Mutations in an antibody Fv designed against a YetF protein

The target was a YetF C-terminal domain-containing protein from Paenibacillus.

Target sequence: MPAQIKYASLPLPLIMNGKVMDKNLEQISQTRFWLKNQIQFRGLKHFKEINLCTLDHKGRMYIVTGE

Starting Fv, numbered sequentially along each chain: VH: QVQLVQSGAEVKKPGSSVKVSCKASGGTSSNYVISWVRQAPGQGLEWMGWINIKSGNTNYAQKFQGRVIITADESSNTAYMELNSLKSEDTAVYYCAKRDIYYDYERRIITLDDILIWGQGTMVTVSS VL: DIVLTQTPLSLPVSLGDQASISCRSSQSLSNPYLGTNLHWYLQKPGQSPKLLIYKVSNRFSGVPDRFSGSGSGTDFTLKISRVEAEDLGVYFCSQDFQYEFATFGAGTKLELK

Folding the sequences together gives this model.
């Protein structure tokens, strides 16, 4: 098989309006424990502080906090 | 220019504790993580844990859980690593390393810098 | 636990030689969404580690283009196309997979024959 071309995908939401998108975590083979550690590293404590958390196709995590 | 300056070398007896400091200067970020890594003489690097200086959140390597306490003083931009119940195998150079976390106030976006900045190291010698 | 195994542990060279250092991970470091956080450092005697290559193949600012990184999955390589005296020291690979903990290879000492 020739080398596969990796398609750019839409950012994958992991948290929306403070709620964890469990199916999307399952898609990337990760847990709520992993996600908690990711936000705690960035200085947050609770998923409820987060309006939107996305993961782009290059593995960069973007976090938008609530008001 | 960001610099990490660590406290000076220490000589300790077995069973005692050591507390190493790491002061960040020259940076503009108020949100960053300090990681602690050690290197025994002639050996590789060993990760010990991290602290987010803004929140105080910590995570410790399993090997050091219960013996290491990582703390921070946000007002002085200083992190501390305390290692208790010292043994001769704890003789090592202890490094801190800093990773910045950026906040875009207009977009309210938190992003993570991929790059670490290292302190100069602190030699801790444990001997009778 | 992720173990990084470097080979060789000692690499004697003459100046001008090409050098190649391998880092093998006990489990895949690749993730389609999370990327590959495999990095290379150079440590000279009495100094802290200095970043050379981050995320497999990206040269850090100021790193000469004679340094290149490659690899995927479990197998990664650092190459130096023409070794200079300033390149001597100990090279470490590292991974900080998803920030749960970081691990380091044991190092490869690049030294003159």
């Amino acid at each position: 098989m020739p080398a596969q071309i990796k398609y750019a995908s839409l950012p994958l939401p992991l948290i929306m309006n403070g709620k964890v998108m469990d199916k999307n975590l399952e898609q990337i083979s990760q847990t709520r424990f992993w996600l908690k550690n990711q936000i705690q590293f960035r200085g947050l404590k609770h998923f409820k502080e987060i309006n939107l958390c996305t993961l782009d196709h290059k593995g960069r995590m973007y976090i938008v906090t609530g008001e | 220019q960001v610099q990490l300056v660590q406290s000076g070398a220490e000589v300790k007896k077995p069973g005692s504790s050591v507390k190493v400091s790491c002061k960040a200067s020259g940076g503009t970020s108020s949100n960053y993580v300090i990681s602690w890594v050690r290197q025994a003489p002639g050996q590789g690097l060993e990760w010990m844990g991290w602290i987010n200086i803004k929140s105080g959140n910590t995570n410790y390597a399993q090997k050091f859980q219960g013996r290491v306490i990582i703390t921070a003083d946000e007002s002085s931009n200083t992190a501390y690593m305390e290692l208790n119940s010292l043994k001769s195998e704890d003789t090592a150079v202890y490094y801190c390393a800093k990773r910045d976390i950026y906040y875009d106030y207009e977009r309210r976006i938190i992003t993570l810098d991929d790059i670490l900045i290292w302190g100069q190291g602190t030699m801790v010698t444990v001997s009778s | 636990d992720i173990v990084l195994t470097q080979t060789p542990l000692s690499l004697p060279v003459s100046l001008g030689d090409q050098a190649s250092i391998s880092c093998r991970s006990s489990q895949s470091l690749s993730n389609p969404y999370l990327g590959t956080n495999l990095h290379w450092y150079l440590q000279k005697p009495g100094q802290s580690p200095k970043l050379l290559i981050y995320k497999v193949s990206n040269r850090f600012s100021g790193v000469p283009d004679r340094f290149s990184g490659s690899g995927s999955g479990t197998d990664f390589t650092l190459k130096i196309s023409r070794v200079e005296a300033e390149d001597l020291g100990v090279y470490f690979c590292s991974q900080d997979f998803q920030y749960e903990f970081a691990t380091f290879g044991a190092g490869t000492k690049l030294e003159l024959k």

All structures and binding effects here were predicted, and experiments might show something different.

The variant with heavy I109P/T111P and light P32G/Q98K was predicted to bind less avidly than its parent, the starting Fv. Light Lys98 kept the backbone hydrogen bond to target Gln38 but lost the packing against target Trp34. Heavy Pro111 gave up target Tyr62, and heavy Ile110, now between two prolines, lost its backbone bond to target Ile63. The prolines may have distorted this stretch of CDR-H3.

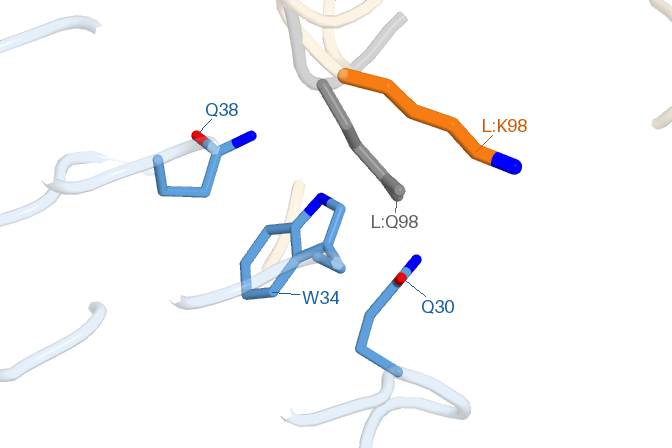
Light Q98K near target Trp34 and Gln38, with the old side chain gray, the new one orange and target residues blue. Only one of the repeated predictions is pictured each time, with dashes for its possible hydrogen bonds; the text goes by what most predictions agree on, which may be fewer bonds.

Predicted binding under heavy V33F/S55N and light Y33M/E100L was severely impaired. In the parent, light Tyr33 lay against target Leu12, Ile28 and Leu55, and heavy Val33 against target Phe41. Removing one ring or crowding in another could have hurt, but the variant had no reliable pose to inspect.

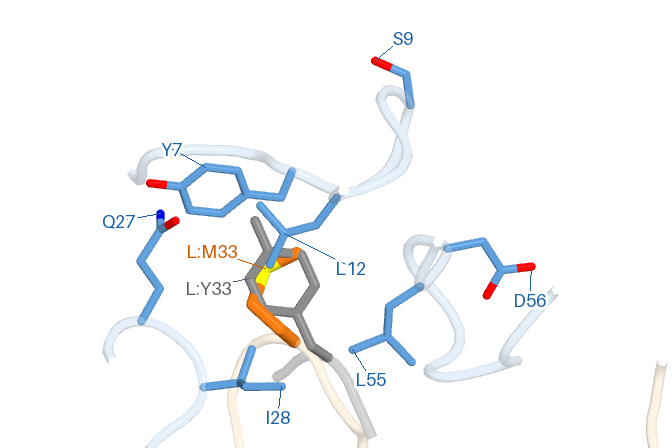
Light Y33M with target Leu12, Gln27, Ile28 and Leu55.

Modelled binding with heavy S55E/I110Y held about level, and the parent was kept. Heavy Glu55 added contact with target Lys45. Heavy Tyr110 packed against target Arg42, Leu44 and Ile63 as the isoleucine had and retained the backbone bond, suggesting room for a larger side chain.

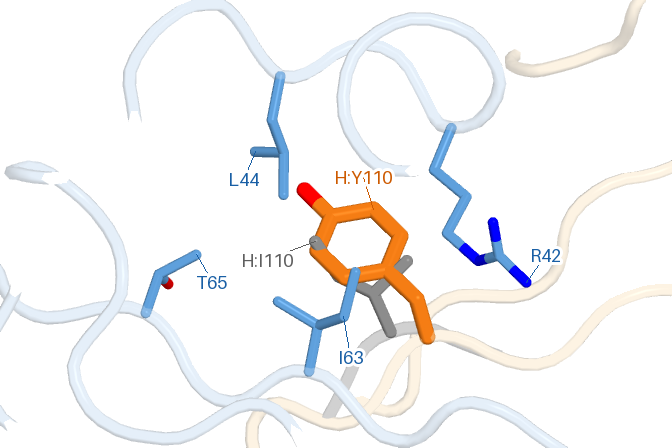
Heavy I110Y with target Arg42, Leu44 and Ile63.

For heavy W50S/N52D/Y103L with light N31R, the computed call was far worse. In the parent's CDR-H2, Trp50 covered target Gln40 and Phe41, while heavy Asn52 hydrogen-bonded to the latter's backbone. Serine would remove most of that cover, and aspartate lacks asparagine's donor group, though without a convincing complex these remained guesses.

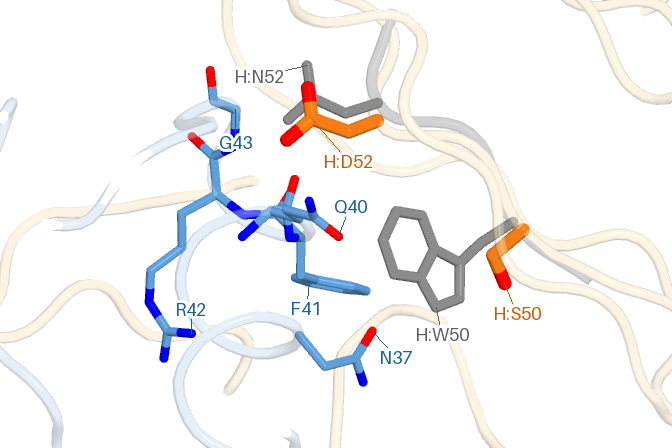
Heavy W50S/N52D, laid onto the parent's pose, with target Gln40, Phe41 and Gly43.

All told, the variant with heavy W50Y and light L34M was predicted to bind more weakly. Light Met34 preserved the leucine's contacts with target Trp34 and Leu55. Heavy Tyr50 still met target Phe41 but no longer Gln40, making the smaller ring the likelier cause.

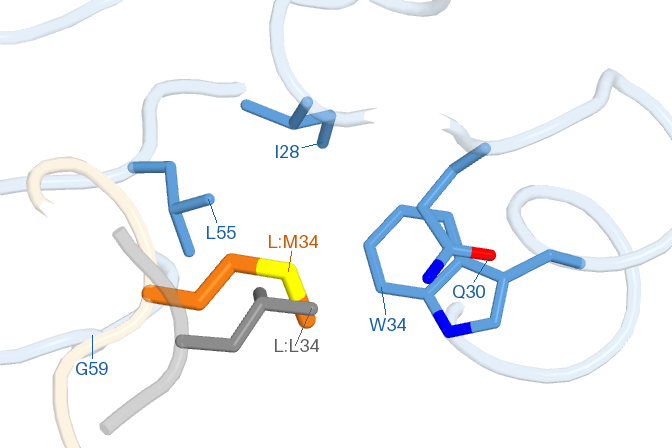
Light L34M with target Trp34 and Leu55.

Here heavy W50M/R108Q lowered predicted binding sharply, and the Fv could not be placed with confidence. Heavy Arg108 had bonded to target Thr65 through its backbone, which glutamine could also do, so suspicion fell mainly on the loss of the heavy Trp50 ring.

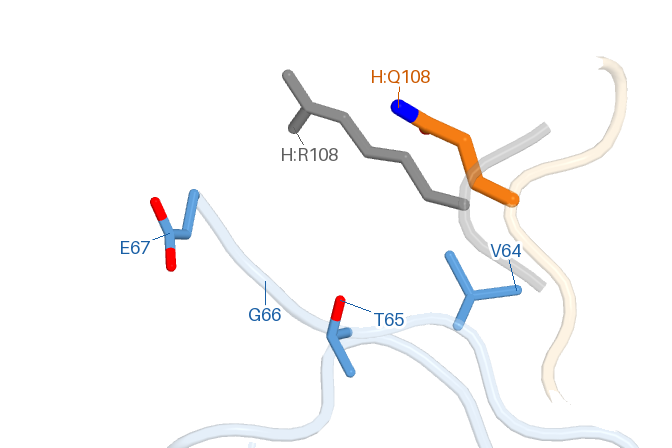
Heavy R108Q with target Val64, Thr65 and Glu67.

The binder with heavy R108K/I110T and light L34I/E100P was expected to bind about as avidly as the parent, which was retained. Heavy Lys108 lost the bond to target Thr65, and heavy Thr110 shed the isoleucine's packing but kept its backbone bond to target Ile63. Both light mutations gave up target Trp34, with light Pro100 meeting target Asn37 instead. The backbone at heavy 110 seemed to matter more than the side chain.

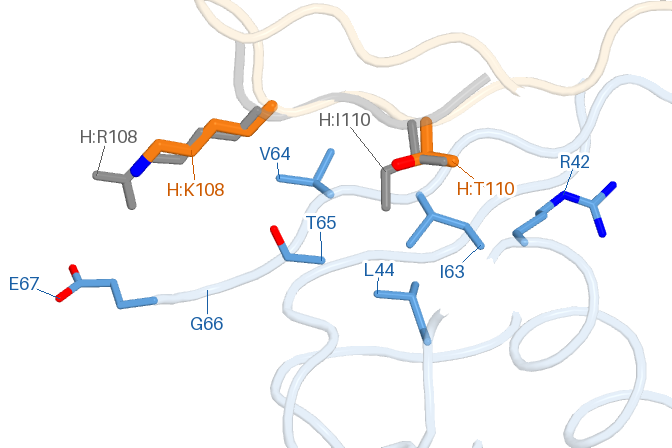
Heavy R108K/I110T with target Leu44, Ile63 and Thr65.

Computed binding under heavy W50L/N57A/R99M/I109V was greatly impaired, with no trustworthy pose. Heavy Trp50 and Arg99 had both rested on target Phe41, and heavy Asn57 had bonded to the backbone of target Gln40 and Leu44. An alanine side chain cannot make those bonds, so packing and polar contacts probably suffered together.

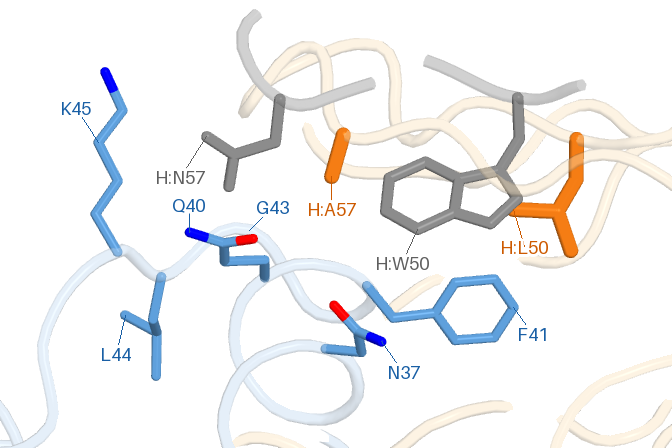
Heavy W50L/N57A with target Gln40, Phe41 and Leu44.

Predicted binding with heavy N52P/I109T worsened. Heavy 109 only grazed the target before and after. Heavy Pro52 lay against target Phe41 and Gly43 but could not replace the asparagine's hydrogen bond. Heavy Asn31 and Asn57 also lost bonds to the backbone of target Arg42 and Gln40, respectively, suggesting a looser hold on the end of that helix.

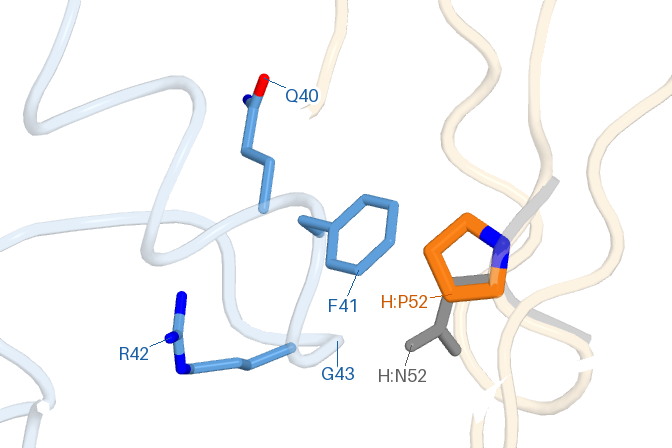
Heavy N52P with target Phe41 and Gly43.

For heavy R99F with light E100T, the computed call was better, and this variant became the parent. Heavy Phe99 met target Phe41 as the arginine had, plausibly offering a better nonpolar match, and heavy Ile101 joined it there. Light Thr100 left target Trp34, while elsewhere in CDR-L3, Phe97 gained a backbone bond to target Gln38 and light Phe101 reached target Phe33. Either mutation could have been responsible.

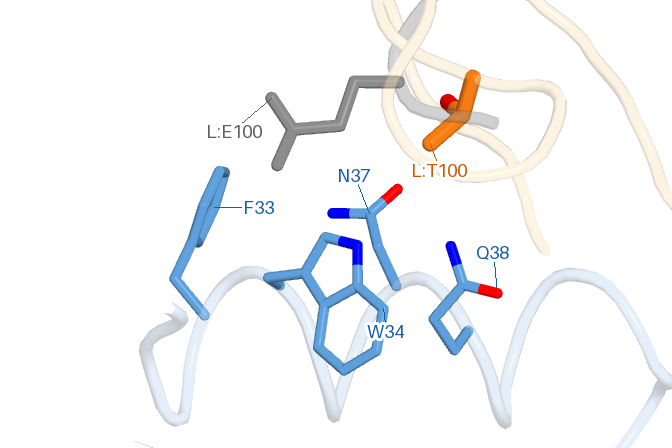
Light E100T with target Phe33, Trp34, Asn37 and Gln38.

Overall, the variant with heavy W50F and light F101S was predicted to bind far more weakly. Heavy Phe50 still touched target Gln40 and Phe41, albeit with a smaller ring. Light Ser101 lost the phenylalanine's packing against target Phe33 and Asn37, so less aromatic cover along that helix was a likely explanation.

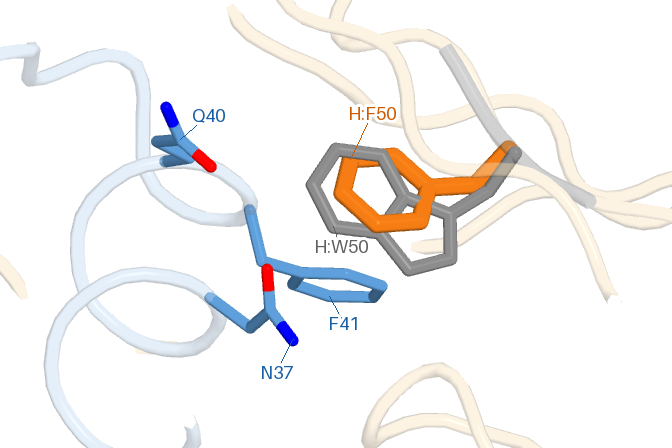
Heavy W50F with target Asn37, Gln40 and Phe41.

Here heavy V33A with light F101G lowered modelled binding. Heavy Ala33 still reached target Phe41, although heavy Ile101 no longer did. Light Gly101, like the serine before it, made no lasting contact, again suggesting a role for the ring against target Phe33 and Asn37.

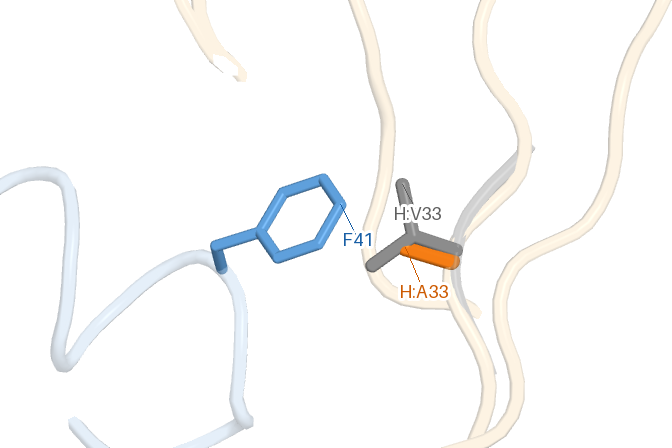
Heavy V33A with target Phe41.

The binder with heavy V33A/I101V and light F97D/Q98N was expected to bind more avidly than the parent, and replaced it. Light Asp97 added hydrogen bonds to target Gln30 and Trp34, both able to donate to a carboxylate. Light Asn98 gave up target Trp34 and Gly59 but gained a side-chain bond to target Gln38. Heavy Ala33 stayed on target Phe41, while heavy Val101 kept only target Arg42. The new polar network was the likeliest source of the gain, though it was not tested alone.

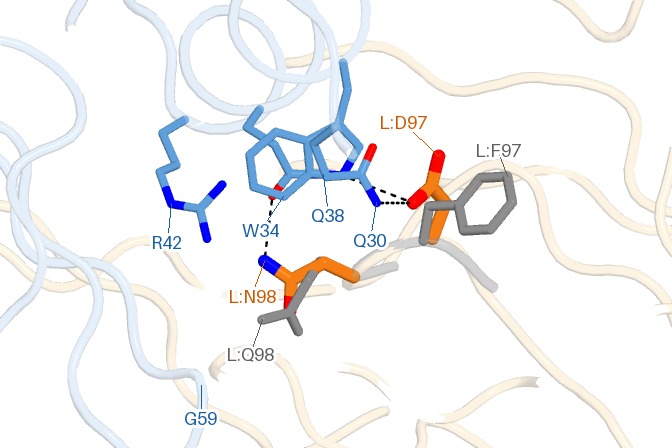
Light F97D/Q98N with target Gln30, Trp34 and Gln38.

Predicted binding under heavy W50M/I110F was badly impaired, and no dependable complex emerged. In this parent, heavy Trp50 spanned target Asn37, Gln40 and Phe41 and hydrogen-bonded to the first, a role methionine could hardly fill. Heavy 110, beside target Leu44, had earlier accepted tyrosine, so phenylalanine was the lesser suspect.

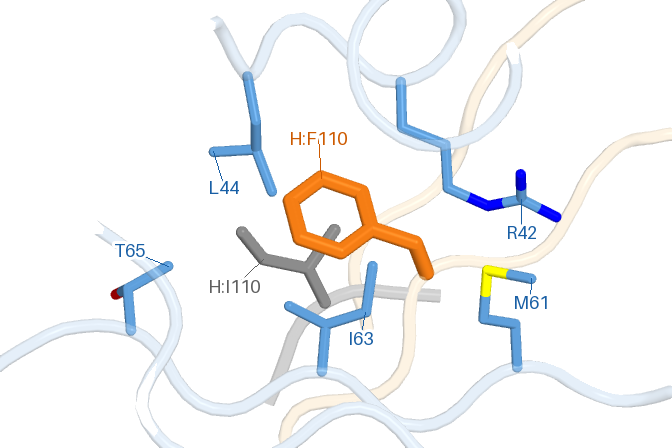
Heavy I110F with target Leu44, Ile63 and Thr65.

Computed binding with heavy S29F/A33V improved, and both mutations were carried forward. Heavy 29 had no persistent target contact as either residue, and the restored heavy Val33 met target Phe41 as alanine had. Heavy Asn52 gained packing on that ring and heavy Arg108 engaged target Thr65, while heavy Trp50 lost target Asn37. Valine may have filled the space better, but the contacts did not clearly explain the gain.

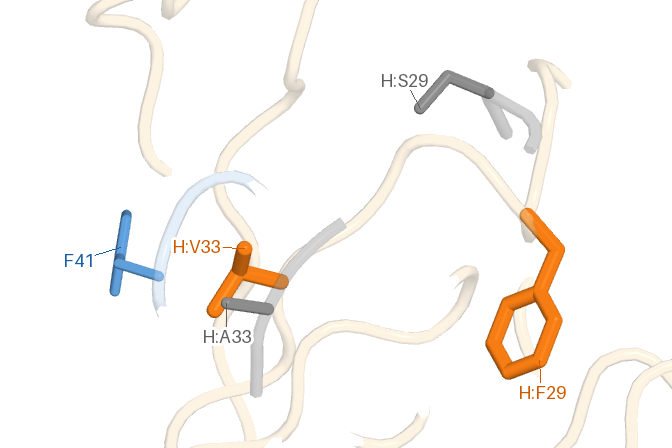
Heavy S29F/A33V, with target Phe41 drawn.

For heavy N52M/V101L, the predicted call was far worse. Heavy Leu101 kept the valine's contact with target Arg42. Heavy Met52 still lay against target Phe41 and Gly43 but lost the hydrogen bond to the Phe41 backbone. As with proline, packing apparently could not substitute for that bond.

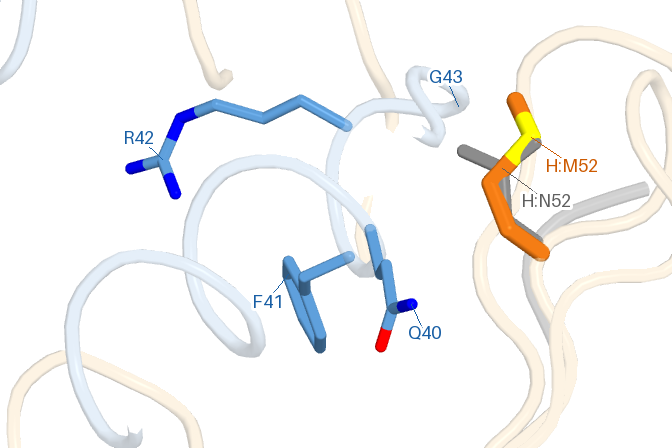
Heavy N52M with target Phe41, Arg42 and Gly43.

The best design therefore carried heavy S29F/R99F/I101V and light F97D/Q98N/E100T. It was predicted to bind far better than the starting Fv, with a confidently modelled interface.

Final sequence: VH: QVQLVQSGAEVKKPGSSVKVSCKASGGTFSNYVISWVRQAPGQGLEWMGWINIKSGNTNYAQKFQGRVIITADESSNTAYMELNSLKSEDTAVYYCAKFDVYYDYERRIITLDDILIWGQGTMVTVSS VL: DIVLTQTPLSLPVSLGDQASISCRSSQSLSNPYLGTNLHWYLQKPGQSPKLLIYKVSNRFSGVPDRFSGSGSGTDFTLKISRVEAEDLGVYFCSQDDNYTFATFGAGTKLELK

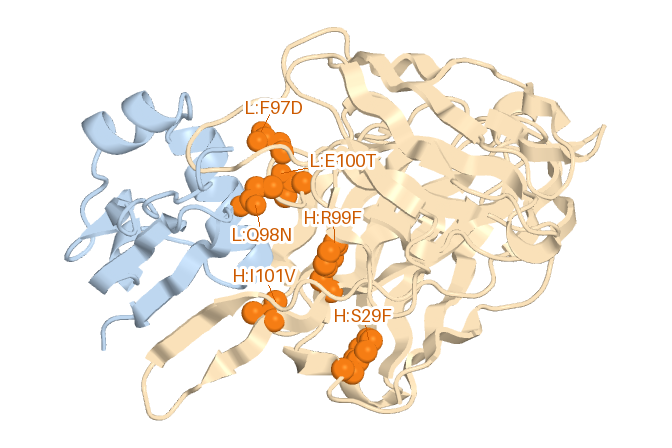
The final complex, with the target pale blue, the binder pale orange and side chains that differ from the start as orange spheres.

The predictions favored a binder that enclosed target Phe41 in aromatic and nonpolar side chains, here heavy Val33, Trp50 and Phe99 and light Tyr99, while the amides of heavy Asn52 and Asn57 bonded to the nearby target backbone. In CDR-L3 they favored short polar residues, Asp97 and Asn98, facing target Gln30, Trp34 and Gln38, and a ring at light 101 against target Phe33 and Asn37. Light Tyr33 and Leu34 covered nonpolar target residues including Leu12, Ile28 and Leu55. CDR-H3 paired its backbone with target Ile63 and Thr65, and tolerated quite different side chains at heavy 110.

The changes to avoid, on these predictions, were replacing heavy Trp50, even with another aromatic, removing the amide of heavy Asn52, stripping the ring from light Phe101, and flanking heavy 110 with prolines. Each came with other mutations, so the warnings that recurred across variants, above all for heavy Trp50, carried the most weight.